Mutating a minibinder against DauB

The target is the NAD(P)H-dependent anabolic L-arginine dehydrogenase DauB.

Target sequence: MLDADVILLCTSSAGPVLDPRQLSKPALITSISTNAVRAHEVPPATLSEMDVYCDYRVTTPGSAGEMRIAAEQHGWQPEAIVGDLAQLISGAVQKPNYQRHAFFRSIGLGLEDIALANALYRLQRAD

Starting binder sequence: GDWESIVEDSEDDDEEARILLPAAREIARRILDAPDDEDDDIWAILLLMYLIHDLVRKYPKAGGGGDYSYIFHLFLETGRIQLIRVSDDQ

Predicted complex (target, then binder):
């Protein structure tokens, strides 16, 4: 069993490389993959068992492979996304509480550059 | 599966790890030093994800060609980082 606190998935895999159900405790799981139609890094069936976040809730569910498959085969709906980057930044949604895994999905748009700049700014202020 | 069944042996995966792991360790250490603001922890982790993703794109060709992918396991209490290299042969 994996007992990591944070898992960064940086693969170009066509299908799952991590099964969140095998983790021993709630974790932050991040996934970036290409926006190829079926590319995904976690089993689509597990989305309903995690608190799901994304970079941009208008477009990411139509491009992320696990979200497309979950909608097609498991009844998952994009409205189940807790929040996207803009909502997290503005405080419009609650941050992860880790009662379940937090799964953050990105399809690699310019929004990552904005999030990166904000994170660098906040880390430098903590110094 | 077994993580080790996916990982390819590469003599100089260490070169990319030597660049990535110090940066990841420093960011993880700053997360541990800022316990009062969970938003900072989230942003620091997203920063780490994007930096590693950008570095992985820049170094796969130097590390042996083909599309290679990485999984990072971060253990925040100890500051340990485990790197798993995944071959994209599917």
């Amino acid at each position: 069993m994996l007992d990591a606190d944070v898992i960064l998935l940086c693969t170009s895999s066509a299908g799952p490389v991590l099964d969140p159900r095998q983790l021993s405790k709630p974790a932050l799981i991040t996934s970036i993959s290409t926006n190829a139609v079926r590319a995904h890094e976690v089993p689509p069936a597990t989305l309903s068992e995690m608190d799901v976040y994304c970079d941009y809730r208008v477009t990411t569910p139509g491009s992320a492979g696990e979200m497309r498959i979950a909608a097609e085969q498991h009844g998952w709906q994009p409205e189940a996304i807790v929040g996207d980057l803009a909502q997290l930044i503005s405080g419009a949604v609650q941050k992860p509480n880790y009662q379940r895994h937090a799964f953050f999905r990105s399809i690699g748009l310019g929004l990552e550059d904005i999030a990166l700049a904000n994170a660098l700014y906040r880390l430098q202020r903590a110094d | 599966g077994d993580w080790e069944s996916i990982v390819e042996d590469s003599e100089d995966d260490d070169e990319e790890a030597r660049i990535l792991l110090p940066a990841a360790r420093e960011i993880a250490r700053r997360i541990l030093d800022a316990p009062d603001d969970e938003d900072d922890d989230i942003w620091a982790i997203l920063l780490l994800m994007y930096l590693i993703h950008d570095l992985v794109r820049k170094y796969p060709k130097a590390g042996g060609g083909g599309d290679y992918s990485y999984i990072f396991h971060l253990f925040l209490e100890t500051g340990r980082i485990q790197l798993i290299r995944v071959s994209d042969d599917q």

All structures and binding effects here are predictions, not measurements, and may be mistaken.

Candidate 1. My guess from the model is that Glu38Asp, Ile52Met, Asp67Gln and Phe75Ile together weaken binding. In the starting binder, loop residue Glu38 rests against target Lys95, and Phe75, on the second strand, covers target Asp3 and Ala4. The other mutated sites only graze the target. The candidate cannot be placed reliably, so the cause is unclear. The start remains the parent sequence.

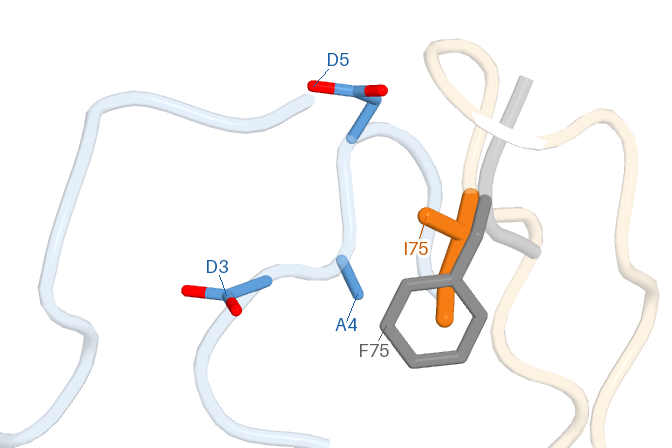
Phe75Ile beside target Asp3, Ala4 and Asp5, with the old side chain gray, the new one orange and target residues blue. Throughout, dashed lines are the polar contacts of just the one model drawn; only those that persist from model to model count as bonds in the text.

Candidate 2. When Asp39Glu and Tyr70Arg are modeled, the complex is greatly destabilized, and no dependable pose emerges. The parent's Asp39 only brushes target Lys95, but Tyr70 pairs its backbone with target Cys10. Arginine has the same backbone groups, so any harm at 70 is probably indirect, perhaps poorer support for the strand. Neither mutation is kept.

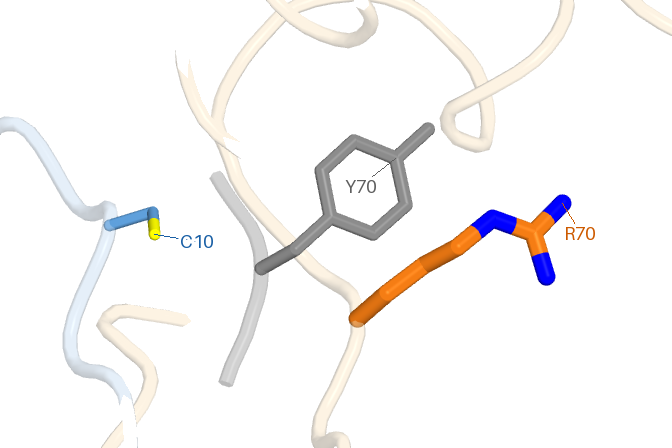
Tyr70Arg near target Cys10, with the candidate laid onto the parent's pose.

Candidate 3. With Ile42Phe and Tyr68Phe, the predicted complex seems more tightly bound. On the binder's second helix, Ile42 meets only target Pro96, whereas Phe42, in a shifted pose, also reaches target Leu28, Leu88 and Lys95. In the binder's loop, Phe68 finds target Cys10, where tyrosine had no steady partner. Both rings plausibly bury more nonpolar surface, and their effects cannot be separated. This becomes the parent sequence.

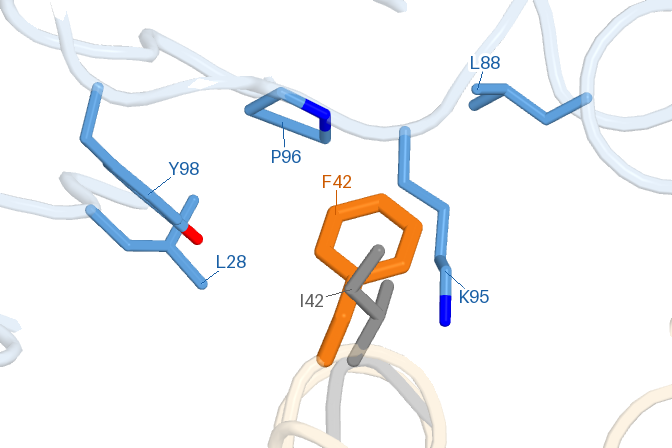
Ile42Phe among target Leu28, Leu88, Lys95 and Pro96.

Candidate 4. Carrying Trp43Phe, Tyr50Lys, Leu51Ala and Tyr70Phe, the binder is predicted to bind about as well as the parent sequence. The pose shifts, but Phe43 retains tryptophan's contacts with target Leu88, Ile89 and Lys95. Lys50 trades most of tyrosine's packing for new contacts, including a salt bridge to target Asp113. Phe70 preserves the backbone bond to target Cys10, suggesting that the hydroxyl is dispensable. The parent stays.

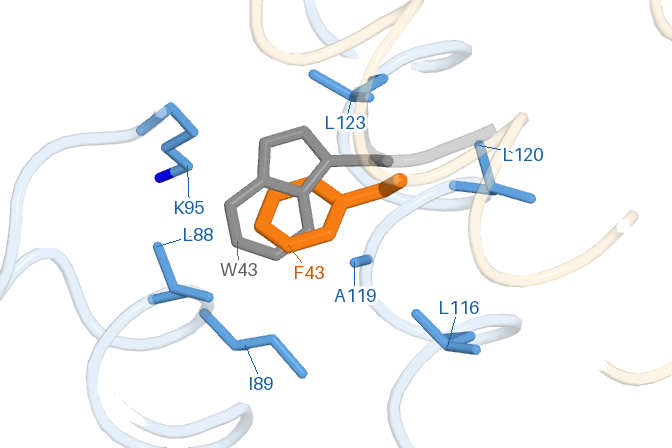
Trp43Phe with target Leu88, Ile89, Lys95, Ala119 and Leu120.

Candidate 5. The computed outcome of Glu8Tyr, Ala24Gly, Leu74Asn and Glu77Asp is a much less stable complex, with no trustworthy pose. Of these binder sites, only Leu74 is firmly engaged: its backbone pairs with target Asp5 and Val6, and its side chain lies against target Val6 and Leu8. Asparagine is polar and a poor strand former, making it the likeliest cause. The set is dropped.

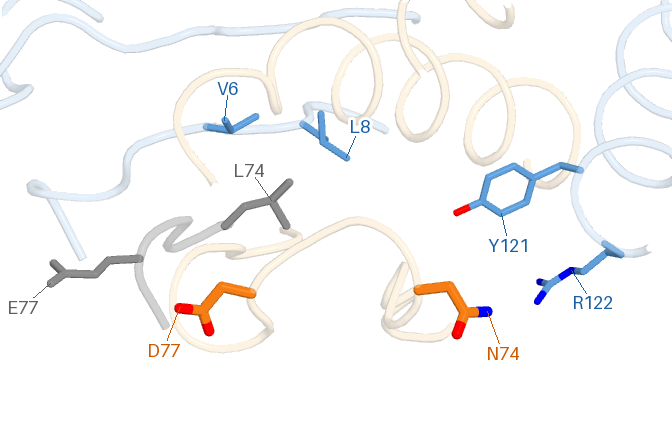
Leu74Asn and Glu77Asp laid onto the parent's pose, with target Val6, Leu8, Tyr121 and Arg122.

Candidate 6. Per the model, Leu47Arg with Met49His probably enhances recognition of the target. Met49, on the binder's second helix, contacts target Thr30, Ile32 and Phe104. In a shifted pose, His49 sits among target Leu8, Thr30, Ser31 and Ile32, hydrogen bonding to Thr30 and the target's Leu9 backbone. Arg47 only skims the surface, so I infer that satisfying these polar groups drives the gain. Both mutations enter the parent sequence.

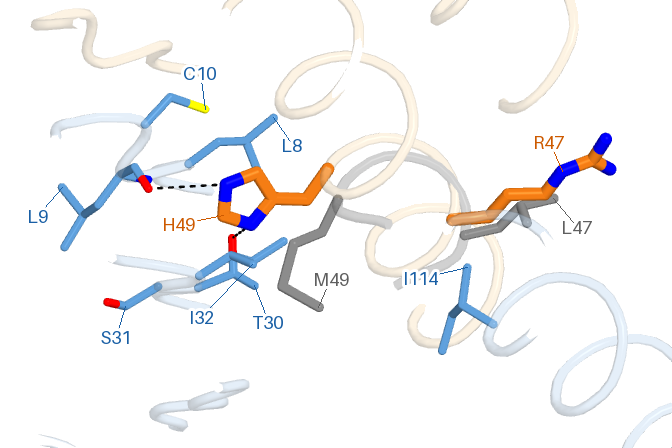
Met49His and Leu47Arg with target Leu8, Leu9, Thr30, Ile32 and Ile114.

Candidate 7. My reading of the prediction is that Trp3Ile, Asp67Ser, Phe68Tyr and His73Leu leave binding about unchanged. Tyr68 loses phenylalanine's close packing and its backbone bonds to target Ser12, while Ser67 gains a hydrogen bond to that serine, possibly compensating. Leu73 still covers target Ala4 and Ile7, and binder position 3 remains disengaged. Nothing is carried forward.

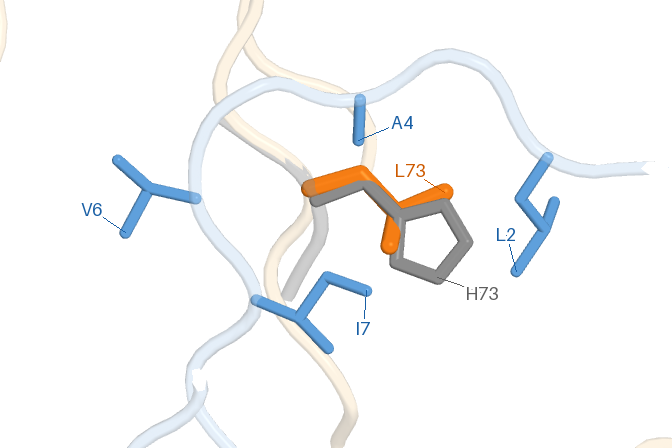
His73Leu beside target Leu2, Ala4, Val6 and Ile7.

Candidate 8. When His49Ile and Gln90Leu are modeled, the complex is strongly destabilized. Ile49 touches target Thr30 and Phe104, but its side chain cannot make histidine's hydrogen bonds to target Leu9 and Thr30. The binder's terminal Gln90 has little contact to lose, so the missing bonds are the more plausible explanation. The parent stays.

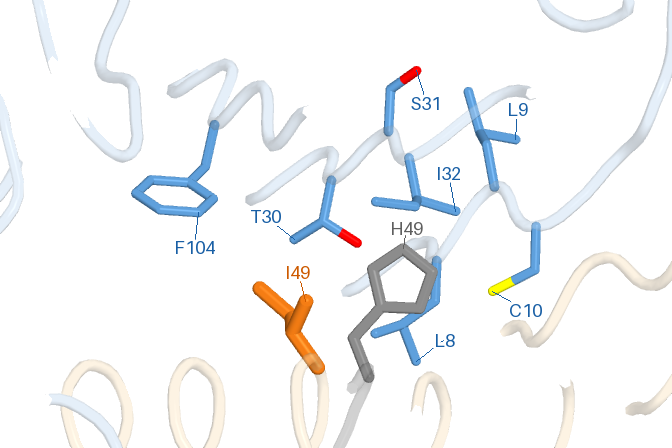
His49Ile among target Leu8, Leu9, Thr30, Ile32 and Phe104.

Candidate 9. With Trp3Phe, Glu38Asp, Tyr50Lys and His53Leu, the modeled complex seems about as tightly bound. Lys50 gives up tyrosine's nonpolar contacts and hydrogen bond to target Ser106, but again pairs with target Asp113. Leu53 keeps target Ile32 and adds Cys10, while the shorter Asp38 lets go of target Arg122. Gains and losses appear to cancel, and the parent is retained.

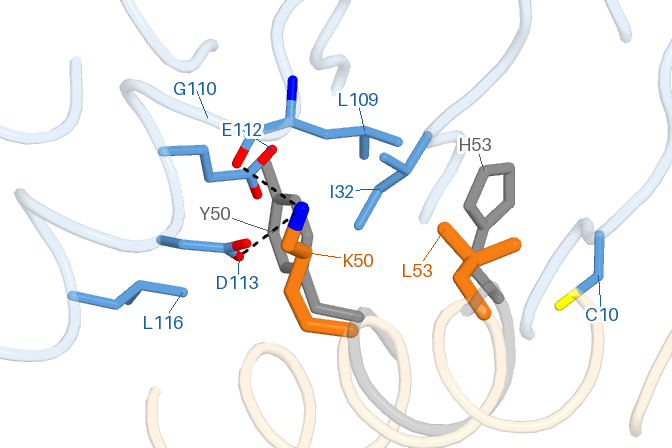
Tyr50Lys and His53Leu with target Cys10, Ile32, Glu112 and Asp113.

Candidate 10. Carrying Asp37Pro, Tyr50Ile, Phe72Thr and Gln90Phe, the binder is expected to be far weaker than the parent sequence, and its placement is uncertain. The parent's Phe72 pairs its backbone with target Leu8 and lays its ring over target Leu8 and Cys10, which threonine would cover poorly. Ile50 offers neither tyrosine's hydrogen bond nor lysine's charge. Either could matter, and the set is discarded.

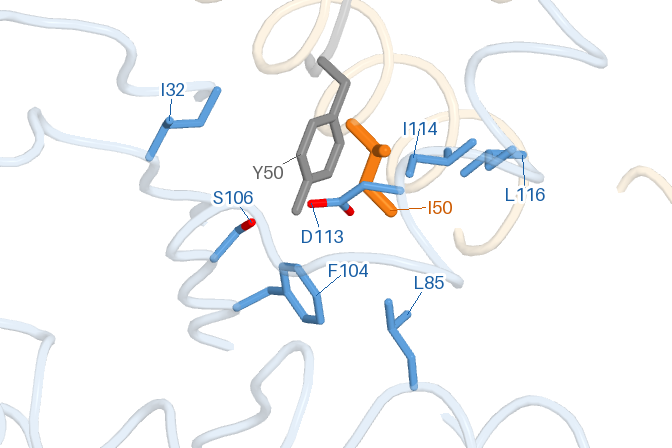
Tyr50Ile with target Ile32, Phe104, Ser106 and Ile114.

Candidate 11. The predicted outcome of Phe42Arg and Glu77Ile is a severely destabilized complex without a reliable pose. The parent's Glu77 hardly reaches target Asp5, whereas Phe42 fills the patch formed by target Leu28, Leu88, Lys95 and Pro96. A positive charge among leucines and beside a lysine is probably costly. Neither mutation is kept.

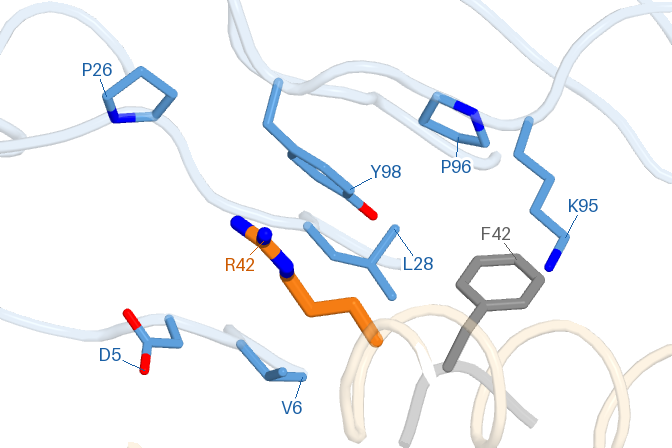
Phe42Arg near target Leu28, Lys95, Pro96 and Tyr98.

Candidate 12. Per the model, Glu4Tyr, Phe42Gln, Tyr70Phe and Leu76Ile probably impair recognition of the target greatly. Gln42 abandons phenylalanine's nonpolar patch and hydrogen bonds to target Tyr98. Ile76 keeps the backbone bond to target Asp5 but loses target Val6. Since Phe70 is tolerated in candidate 4, I suspect mainly position 42, perhaps with 76. The parent stands.

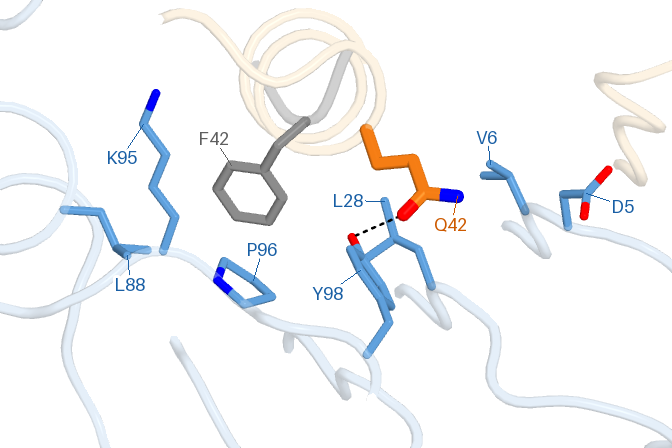
Phe42Gln with target Leu28, Leu88, Pro96 and Tyr98.

Candidate 13. My guess from the model is that Trp3Tyr, Glu4Ala, Glu8Tyr and Leu51Ala strengthen binding. The parent's Trp3 has no lasting contact, but Tyr3 hydrogen bonds to target Ser13 and leans on target Val17. Ala4, Tyr8 and Ala51 have no steady partners. Neither isoleucine nor phenylalanine engages from position 3, which points to the hydroxyl without isolating it. All four mutations join the parent sequence.

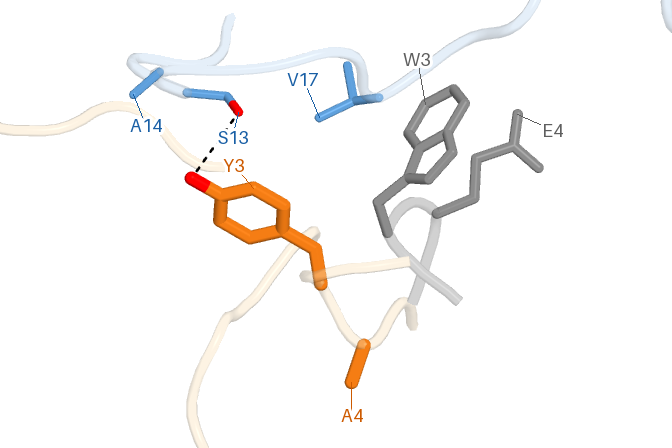
Trp3Tyr and Glu4Ala near target Ser13, Ala14 and Val17, with the old binder laid onto the new pose.

Candidate 14. When Ile45Ala, Ile52Asn, His73Arg and Phe75Arg are modeled, the complex is heavily destabilized. On the binder's helix, Ala45 no longer reaches target Leu28, though Asn52 meets target Leu8. On its strand, the arginines shed contacts with target Leu2, Asp3 and Ala4. Binder His49 also loses its bond to target Leu9, so the damage looks distributed. The set is dropped.

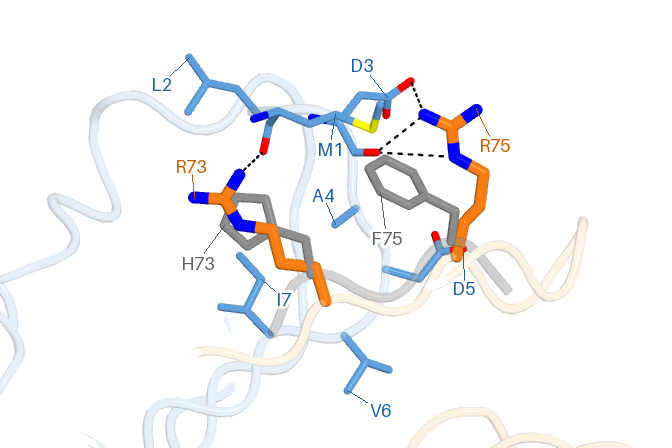
His73Arg and Phe75Arg along target Met1 through Ile7.

Candidate 15. With Ser69Met and Tyr70Asn, the predicted complex seems far more loosely bound. Neither new residue holds the target, and the backbone bond from 70 to target Cys10 disappears. The pose changes, with binder Tyr3 and Ser5 now pairing with target Val6. Asparagine may support the original strand pairing poorly. The parent stays.

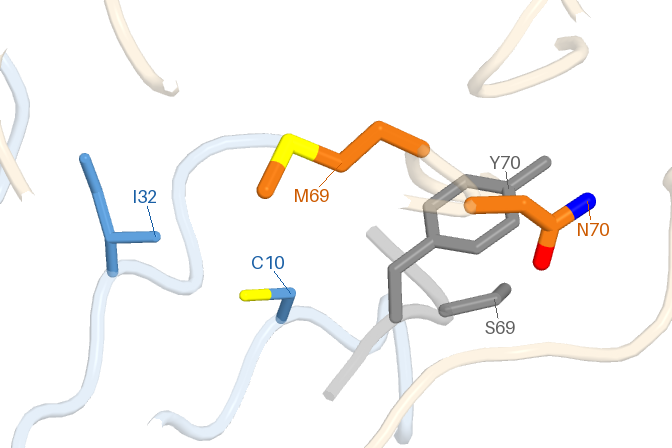
Ser69Met and Tyr70Asn near target Cys10 and Ile32, with the old binder laid onto the new pose.

Candidate 16. Carrying Phe42Ile, Trp43Phe, His49Asn and His73Leu, the binder has about the same predicted strength as the parent sequence. Ile42 and Phe43 keep most of the nonpolar contacts, and Leu73 matches histidine's. Asn49 loses the bond to target Leu9 but retains the one to target Thr30, which may be why this set fares better than the one with Ile49. The parent is unchanged.

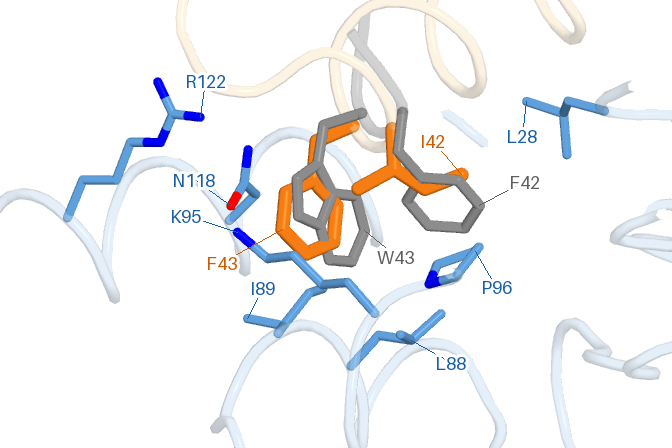
Trp43Phe and Phe42Ile with target Leu28, Leu88, Ile89, Lys95 and Pro96.

Candidate 17. The computed outcome of Trp43Phe, Tyr50Lys, Asp67Gly and Phe75Asp is a complex of roughly unchanged stability. In a shifted pose, Phe43 keeps tryptophan's partners. However, Lys50 forms no salt bridge, Gly67 loses the hydrogen bond to target Ser12, and Asp75 brings like charge near target Asp5. The contacts do not explain this tolerance. The mutations are not adopted.

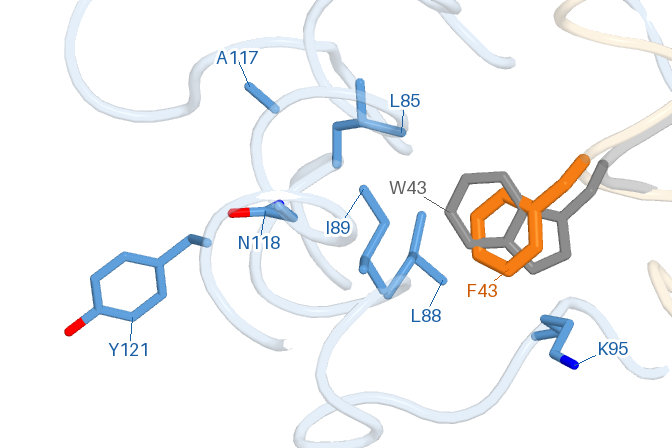
Trp43Phe against target Leu85, Leu88, Ile89 and Lys95.

Candidate 18. Per the model, Leu46Phe with Tyr70Thr probably impairs recognition of the target. Phe46 keeps target Phe104 and adds Leu85, and Thr70 still pairs with target Cys10. Elsewhere, binder Asp40 and His49 lose packing against target Lys95 and Leu9, respectively. Crowding at 46 or the missing ring at 70 could be responsible, but the contacts do not settle it. The parent stays.

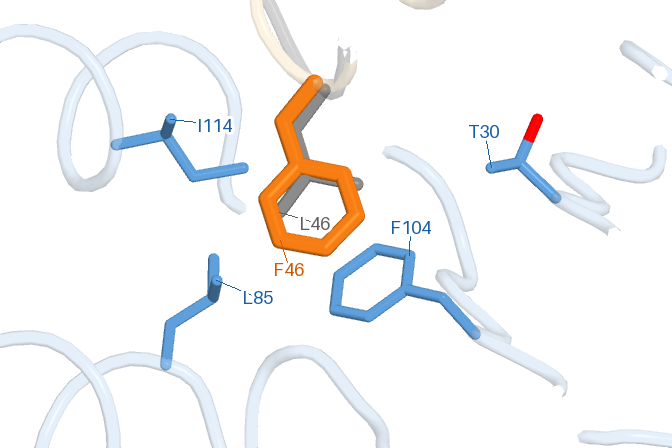
Leu46Phe among target Thr30, Leu85, Phe104 and Ile114.

Candidate 19. My reading of the prediction is that Phe42Asp, His49Arg, Gly65Arg and Tyr70Glu weaken binding greatly. Without a credible pose, I can only infer why. Asp42 brings charge to the nonpolar patch, Arg49 is probably too long for histidine's site by target Leu9 and Thr30, and Glu70 removes a ring from the pairing strand. None is kept.

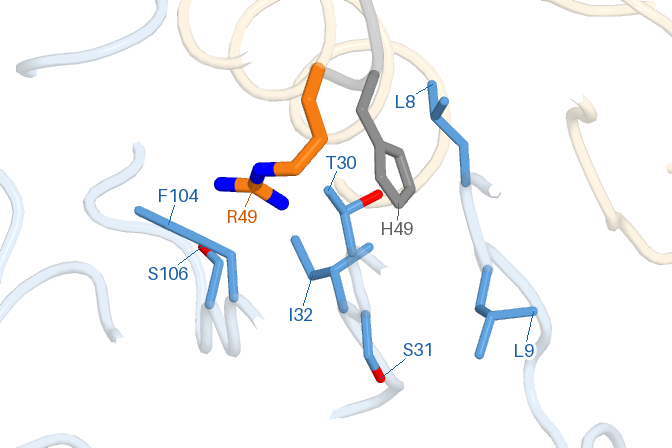
His49Arg with target Leu8, Leu9, Thr30, Ile32 and Phe104.

The best design is candidate 13, which carries Trp3Tyr, Glu4Ala, Glu8Tyr, Ile42Phe, Leu47Arg, Met49His, Leu51Ala and Tyr68Phe. It is predicted to bind far better than the start, with moderate confidence in its interface.

Final sequence: GDYASIVYDSEDDDEEARILLPAAREIARRILDAPDDEDDDFWAILRLHYAIHDLVRKYPKAGGGGDFSYIFHLFLETGRIQLIRVSDDQ

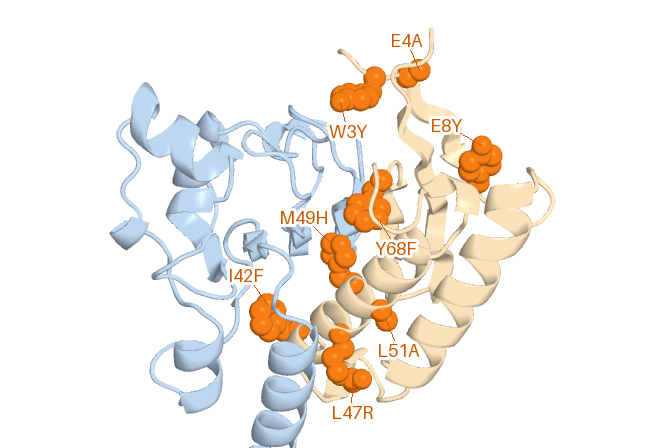
The final complex, with the target pale blue, the binder pale orange and side chains that differ from the start as orange spheres.

The predictions favor a binder whose residues 68 to 76 run along target Asp5 to Ser12, held by backbone hydrogen bonds. They favor aromatic rings at binder positions 70 and 72, histidine or leucine at 73, and leucine at 74. In the binder's loops, Phe68 and Tyr3 extend the interface toward target Ser12, Ser13 and Val17.

On the binder's second helix, they favor phenylalanine or isoleucine at 42, tryptophan or phenylalanine at 43, and the original Ile45 and Leu46. Position 49 does best with a compact side chain that hydrogen bonds to target Thr30, either histidine or, apparently, asparagine. Position 50 accepts tyrosine or lysine.

They disfavor polar or charged residues at binder position 42, isoleucine or arginine at 49, nonaromatic residues at 70, and small polar ones at 72 or 74. Every candidate combines mutations, so each of these preferences remains an inference.